The target was an AlpA family phage regulatory protein from Marivivens.

Target sequence: MRPTRIIRLKEALYRTGYTRAGWYRAMHRDPLFPQPVKLSERCIGFREADIDALIERLTTQAAEGVRDA

Starting nanobody, numbered sequentially along its chain: DVQLQASGGGSVQAGGSLRLSCVASQNNVNFTWMGWYRQVPGSQRERVALILGVRIIYAGSVEGRFTISRDNAKNSIYLQMNNLKPEDSAVYYCRAYSDDDYWGQGTQVTVSS

Modelled complex:
Amino acid sequence: MRPTRIIRLKEALYRTGYTRAGWYRAMHRDPLFPQPVKLSERCIGFREADIDALIERLTTQAAEGVRDA
Amino acid sequence: DVQLQASGGGSVQAGGSLRLSCVASQNNVNFTWMGWYRQVPGSQRERVALILGVRIIYAGSVEGRFTISRDNAKNSIYLQMNNLKPEDSAVYYCRAYSDDDYWGQGTQVTVSS
């Protein structure tokens, strides 16, 4: 088990079911969405724990059965 | 606007099977998650099954009897319901999320004892 893992965007999309476009829309819309970790000048990733937390939040949202407009 | 069309409901005897289908009106919308919910009049909708990324989750009351599946090419989900019980009688709704929440029109499932 690795102590801390950085997940690149492609893997984050695969795990969560987001498209790239949907990911960036969610990131800009929701301040609680996983925030990028700068790996180099033009390279980012995301903490695995934040990805896991996102999945948990989406699962909870889906469990609550909130009606839409 | 995306529309979800649920179908496959009907009346069966206890112990029978039904297969529900839910098809999105547009193939170019990619949903983060999709699921099945059910509602008895006067109650809140409850989650029956969910596909979220690589995860599948069932309500405890249907585990082992119901199976959700997804066809990404058709933007569709299905619910195979085996060993149906009278308490499974409800209107079943599909739901999908992609920036917004989308609900399908319900399909009635009625299980006679």
């Amino acid at each position: 088990m690795r102590p801390t893992r950085i997940i690149r965007l492609k893997e984050a999309l695969y795990r969560t079911g987001y498209t790239r476009a949907g990911w960036y829309r969610a990131m800009h819309r929701d301040p609680l969405f996983p925030q990028p970790v700068k790996l180099s000048e033009r390279c980012i990733g995301f903490r695995e724990a934040d990805i896991d937390a996102l999945i948990e939040r989406l699962t909870t949202q889906a469990a609550e059965g909130v009606r839409d407009a | 606007d995306v529309q979800l069309q649920a179908s496959g409901g009907g009346s069966v005897q206890a112990g029978g099977s039904l297969r529900l289908s839910c098809v999105a009106s547009q193939n170019n919308v990619n949903f983060t998650w999709m699921g099945w919910y059910r509602q008895v009049p006067g109650s809140q909708r409850e989650r029956v099954a969910l596909i979220l990324g690589v995860r599948i989750i069932y309500a405890g009351s249907v585990e082992g009897r119901f199976t959700i599946s997804r066809d990404n090419a058709k933007n569709s989900i299905y619910l195979q319901m085996n060993n149906l019980k009278p308490e499974d009688s409800a209107v079943y709704y599909c739901r999908a999320y992609s920036d917004d929440d989308y609900w399908g029109q319900g399909t009635q499932v009625t299980v006679s004892s």

Every structure here was modeled, and every binding outcome is a prediction drawn from those models, not a measurement.

## Round 1: D101I

The first substitution, D101I in the binder's CDR3, gave a large predicted loss. The aspartate had no stable contact with the target, yet with isoleucine there the nanobody could not be placed with confidence. The contacts did not explain this result. The starting sequence remained the working design.

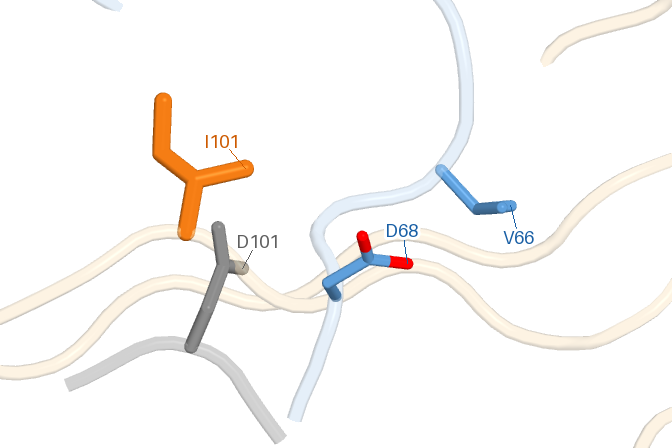
D101I near target V66 and D68, with the old side chain in gray, the new one in orange and target residues in blue. In every panel, a dashed line is a polar contact in that particular model; some don't hold up in repeat predictions, and the text doesn't count them.

## Round 2: R55S

The predicted effect of R55S, in CDR2, was neutral. The arginine had rested against target I55, whereas serine made no lasting contact. That suggested the long side chain contributed little on balance. The working design kept its arginine.

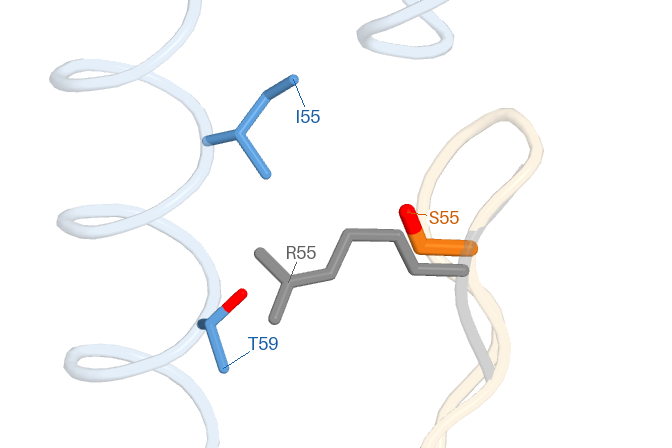
The binder's R55S substitution beside target I55 and T59.

## Round 3: G53S

G53S, also in CDR2, brought a large predicted loss. The glycine had only grazed target Y14, R15, T16 and G17, and the serine variant had no reliable binding arrangement. There may have been no room for a side chain, or the loop may have needed a backbone shape that glycine adopts most easily.

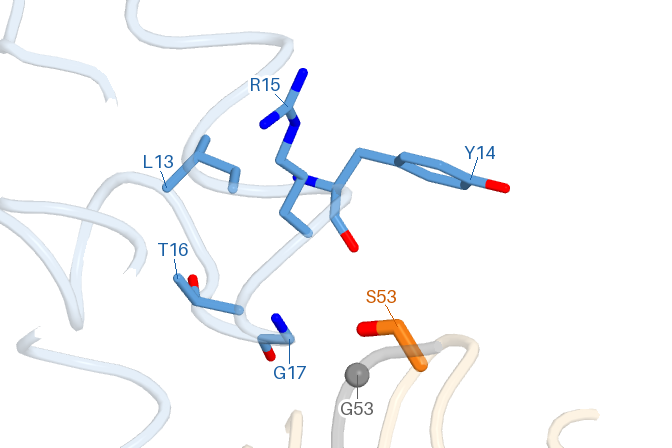
G53S overlaid on the earlier design's pose, with target L13, Y14, R15, T16 and G17.

## Round 4: R95Y

For R95Y in CDR3, the predicted effect was negative. The arginine had formed a hydrogen bond to the backbone of target A62, and with tyrosine the binder's placement became uncertain. A rigid aromatic side chain probably could not reach that backbone the way a long, flexible arginine did.

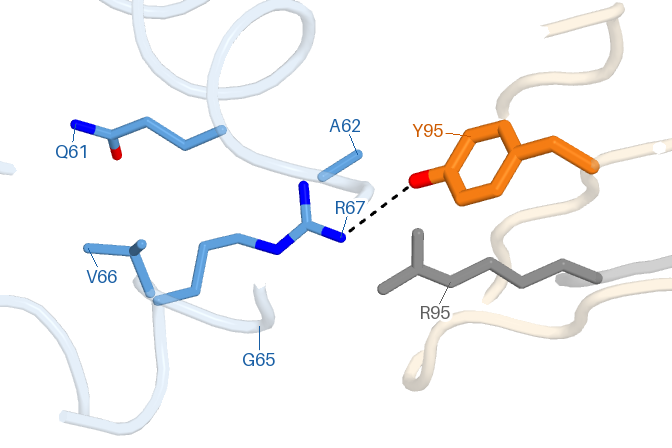
R95Y among target Q61, A62, G65, V66 and R67.

## Round 5: N30L

N30L, in CDR1, produced a predicted gain. Both asparagine and leucine packed against target T19, so the partner stayed the same while the chemistry changed. Leucine is nonpolar and may have suited the threonine's methyl group better than a polar amide did. N30L joined the working design.

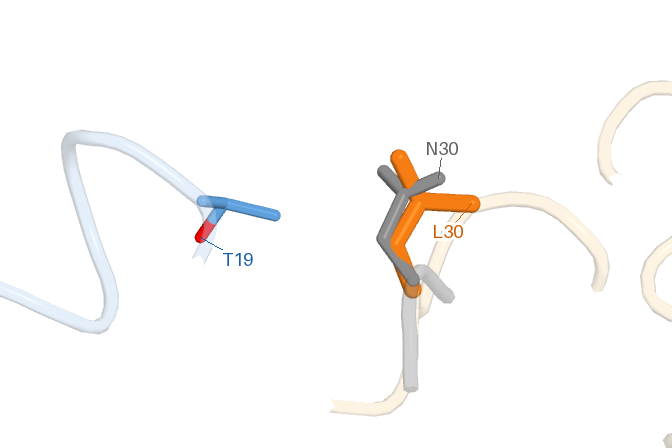
N30L next to target T19.

## Round 6: D99L

A large predicted loss followed D99L in CDR3. The aspartate had formed salt bridges with target R25 and R29, which an uncharged leucine cannot do, and no convincing complex emerged. The likely cause was the removal of a negative charge facing a positive patch on the target's helix.

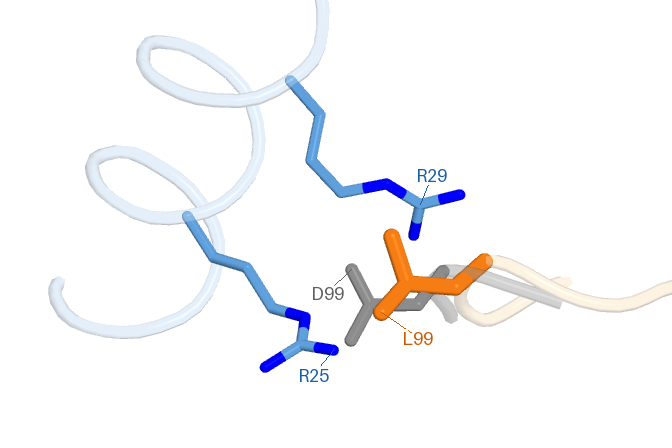
D99L with target R25 and R29.

## Round 7: D99Y

D99Y put tyrosine at the same position, and the predicted effect was strongly negative. Without the aspartate that had paired with target R25 and R29, the binder again lacked a dependable pose. Tyrosine can hydrogen bond and stack with arginine, but neither ability appeared to replace the charge. D99 stayed.

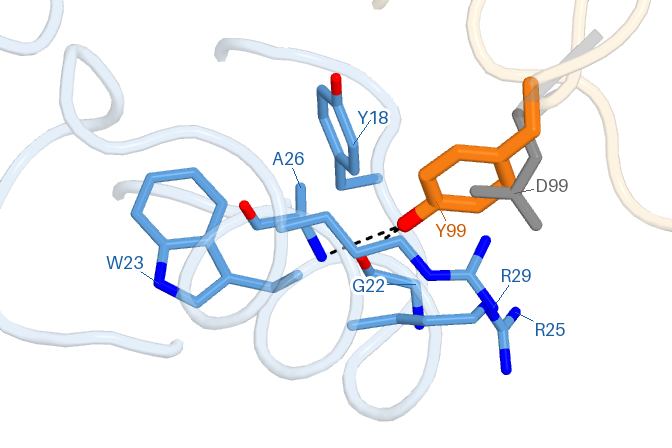
D99Y surrounded by target Y18, G22, W23, R25, A26 and R29.

## Round 8: T32I

In CDR1, T32I led to a predicted loss. Isoleucine lay against target Y18 just as threonine had, but elsewhere the binder's W103 lost its packing with target V66. The slightly larger side chain may have shifted the nanobody enough to disturb another part of the interface.

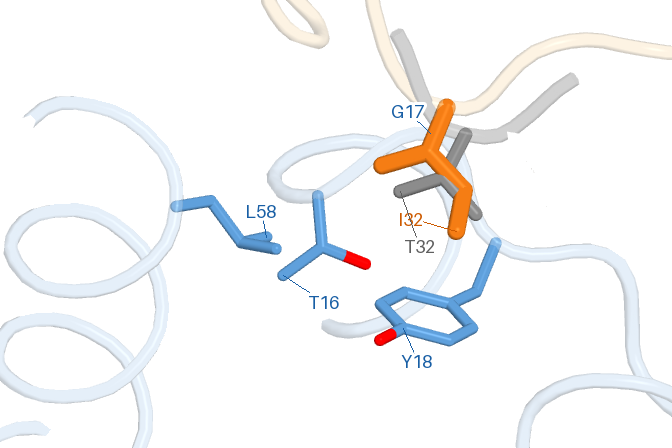
T32I alongside target T16, G17, Y18 and L58.

## Round 9: T32R

With T32R, the predicted loss was large. Threonine had packed against target Y18, while the arginine variant could not be positioned reliably. Together with the isoleucine result, this pointed to a tight space, one especially ill suited to a long, charged side chain. Neither substitution was kept.

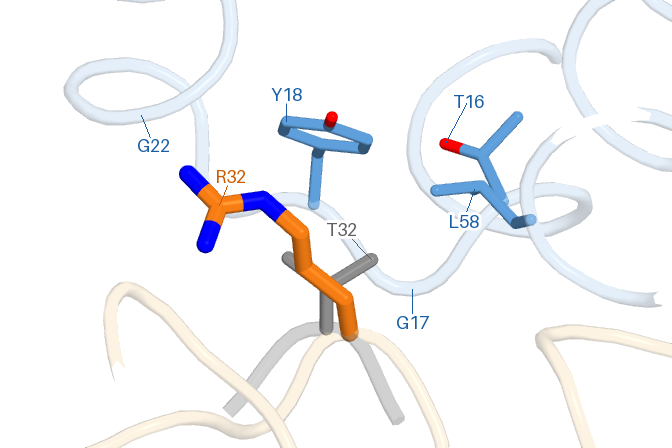
T32R with target T16, G17, Y18, G22 and L58.

## Round 10: Y97S

Y97S, in CDR3, had a strongly negative predicted effect. The tyrosine had leaned on target Q61, and shrinking it to serine left the binding mode unresolved. Both residues carry a hydroxyl, so the missing ingredient was probably the ring, with its reach and broad packing surface.

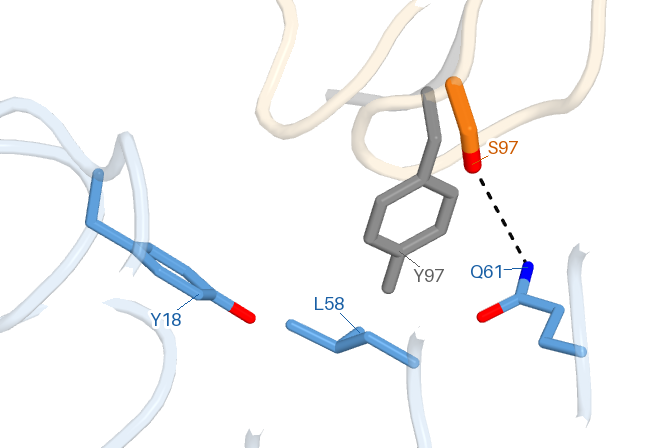
Y97S near target Y18, L58 and Q61.

## Round 11: L52Y

The CDR2 substitution L52Y resulted in a large predicted loss. Leucine had sat against L58 and T59 on a target helix, and the tyrosine variant found no trustworthy fit. A longer, stiffer side chain may have been too much for a spot where leucine already met the helix.

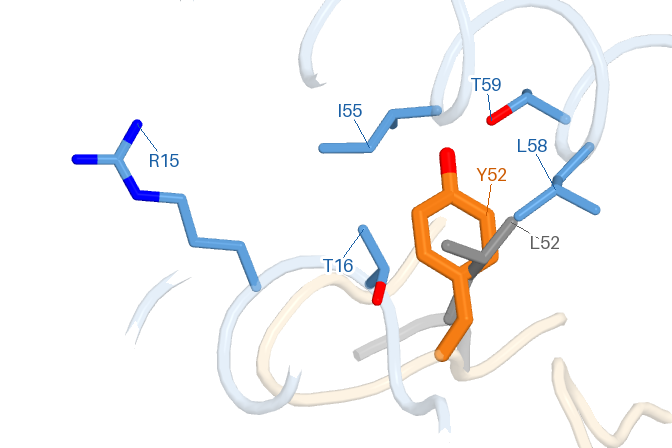
L52Y superimposed on the earlier design's pose, with target R15, T16, I55, L58 and T59.

## Round 12: T32V

Back in CDR1, the predicted effect of T32V was positive. Valine kept threonine's contact with target Y18. It has nearly the same shape, with a methyl in place of the hydroxyl, so it plausibly offered the aromatic ring a more nonpolar surface without the extra bulk of isoleucine or arginine. The working design now carried N30L/T32V.

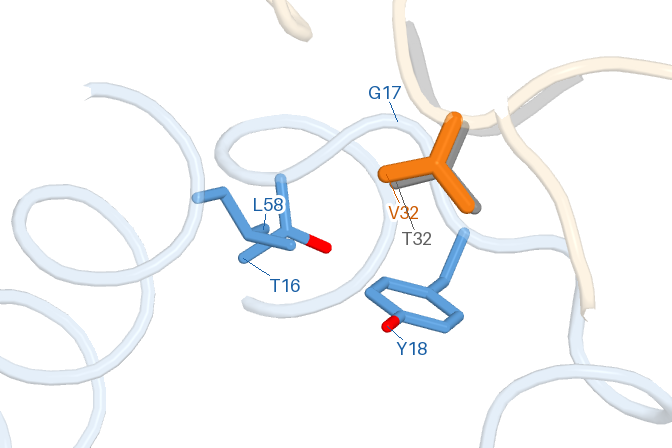
T32V beside target T16, G17, Y18 and L58.

## Round 13: D101I

D101I came up again, now on the N30L/T32V background, and gave a predicted gain. Where the aspartate had no persistent partner, isoleucine packed against target Q61, and the binder's V32 picked up a contact with target L58. The nonpolar side chain may have helped by covering the hydrocarbon portion of the glutamine.

The same substitution had caused a large predicted loss in round 1. Only the two CDR1 changes separated those backgrounds, so its effect depended on one or both of them, though these rounds could not tell which. The working design became N30L/T32V/D101I.

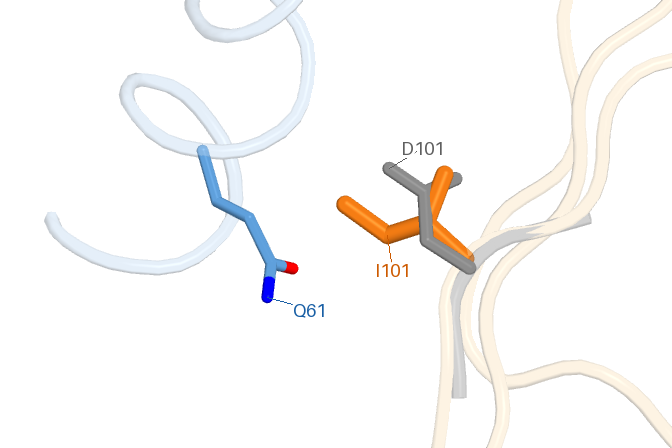
D101I next to target Q61.

## Round 14: Y97Q

Y97Q in CDR3 came with a large predicted loss. Tyrosine had packed against target L58 and Q61, whereas glutamine merely brushed those residues and target Y18. The binder's W33 also lost its hydrogen bond and packing with target Q61, and binder R47 lost its hydrogen bond to the backbone of target T59.

New contacts appeared at target R67: a hydrogen bond between its backbone and that of binder R45, plus packing and a salt bridge with binder E46. They did not compensate. As with serine, the result suggested that the ring at position 97 helped seat the binder against the helix.

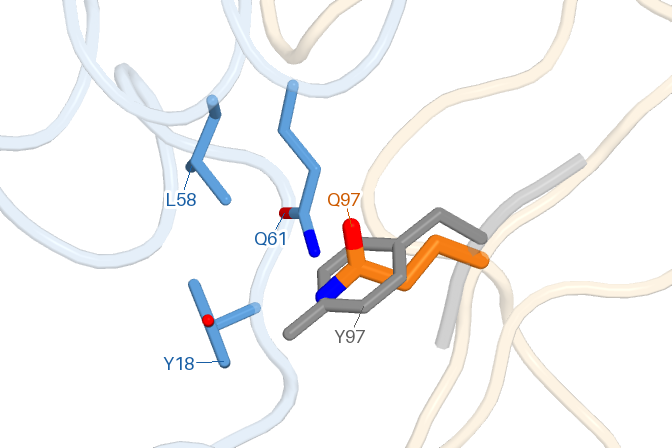
Y97Q with target Y18, L58 and Q61.

## Round 15: W33I

The predicted effect of W33I, in CDR1, was strongly negative. Tryptophan had covered target L58, Q61 and A62 and hydrogen bonded to that same Q61. With isoleucine, no well-defined complex was found. Being hydrophobic was apparently not enough, since isoleucine has neither the wide ring system nor its hydrogen bond donor.

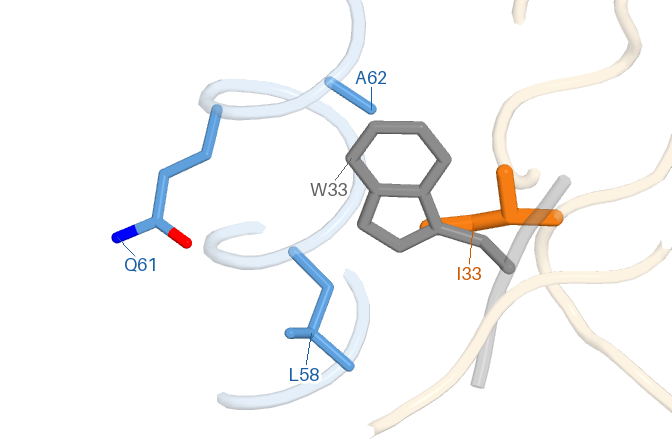
W33I near target L58, Q61 and A62.

## Round 16: L52F

L52F in CDR2 registered a large predicted loss. Leucine had touched target L58 and T59, while phenylalanine met target T16, I55 and L58. Meanwhile, the binder's V32 and W33 both lost their packing against target L58. Read alongside L52Y, this suggested that an aromatic ring here crowded the interface at its neighbors' expense. L52 was retained.

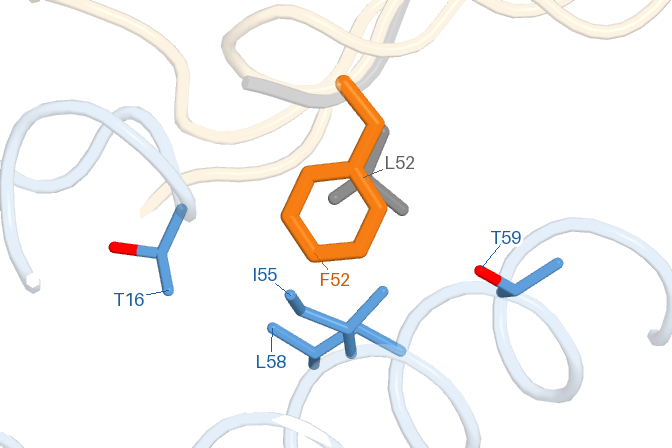
L52F among target T16, I55, L58 and T59.

## The final design

The best design overall was N30L/T32V/D101I. It showed a large predicted gain over the starting nanobody, and confidence in its modeled interface was moderate.

Final sequence: DVQLQASGGGSVQAGGSLRLSCVASQNNVLFVWMGWYRQVPGSQRERVALILGVRIIYAGSVEGRFTISRDNAKNSIYLQMNNLKPEDSAVYYCRAYSDDIYWGQGTQVTVSS

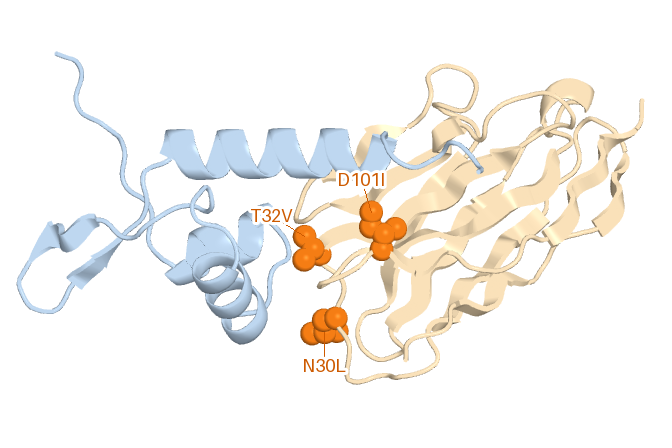
The whole final complex, with the target in pale blue, the binder in pale orange and the side chains changed by N30L/T32V/D101I as orange spheres.

## What this target wants

The predictions favored a binder that packed closely along target L58, T59, Q61 and A62. On the binder, that meant aromatic side chains at W33 and Y97, leucine at position 52 and, once the CDR1 changes were present, isoleucine at 101. Binder Y37, R47 and R95 added hydrogen bonds to the target's backbone, although only R95 among them was tested.

Facing target Y18 and T19, the models preferred nonpolar side chains close in size to the originals: valine at binder position 32 and leucine at 30. Opposite target R25 and R29, they favored the negative charge of binder D99.

The binder changes they argued against were extra bulk at 32, aromatic rings at 52, even a small serine in place of G53, tyrosine in place of R95, an uncharged residue at 99, and removal of the rings at 33 or 97.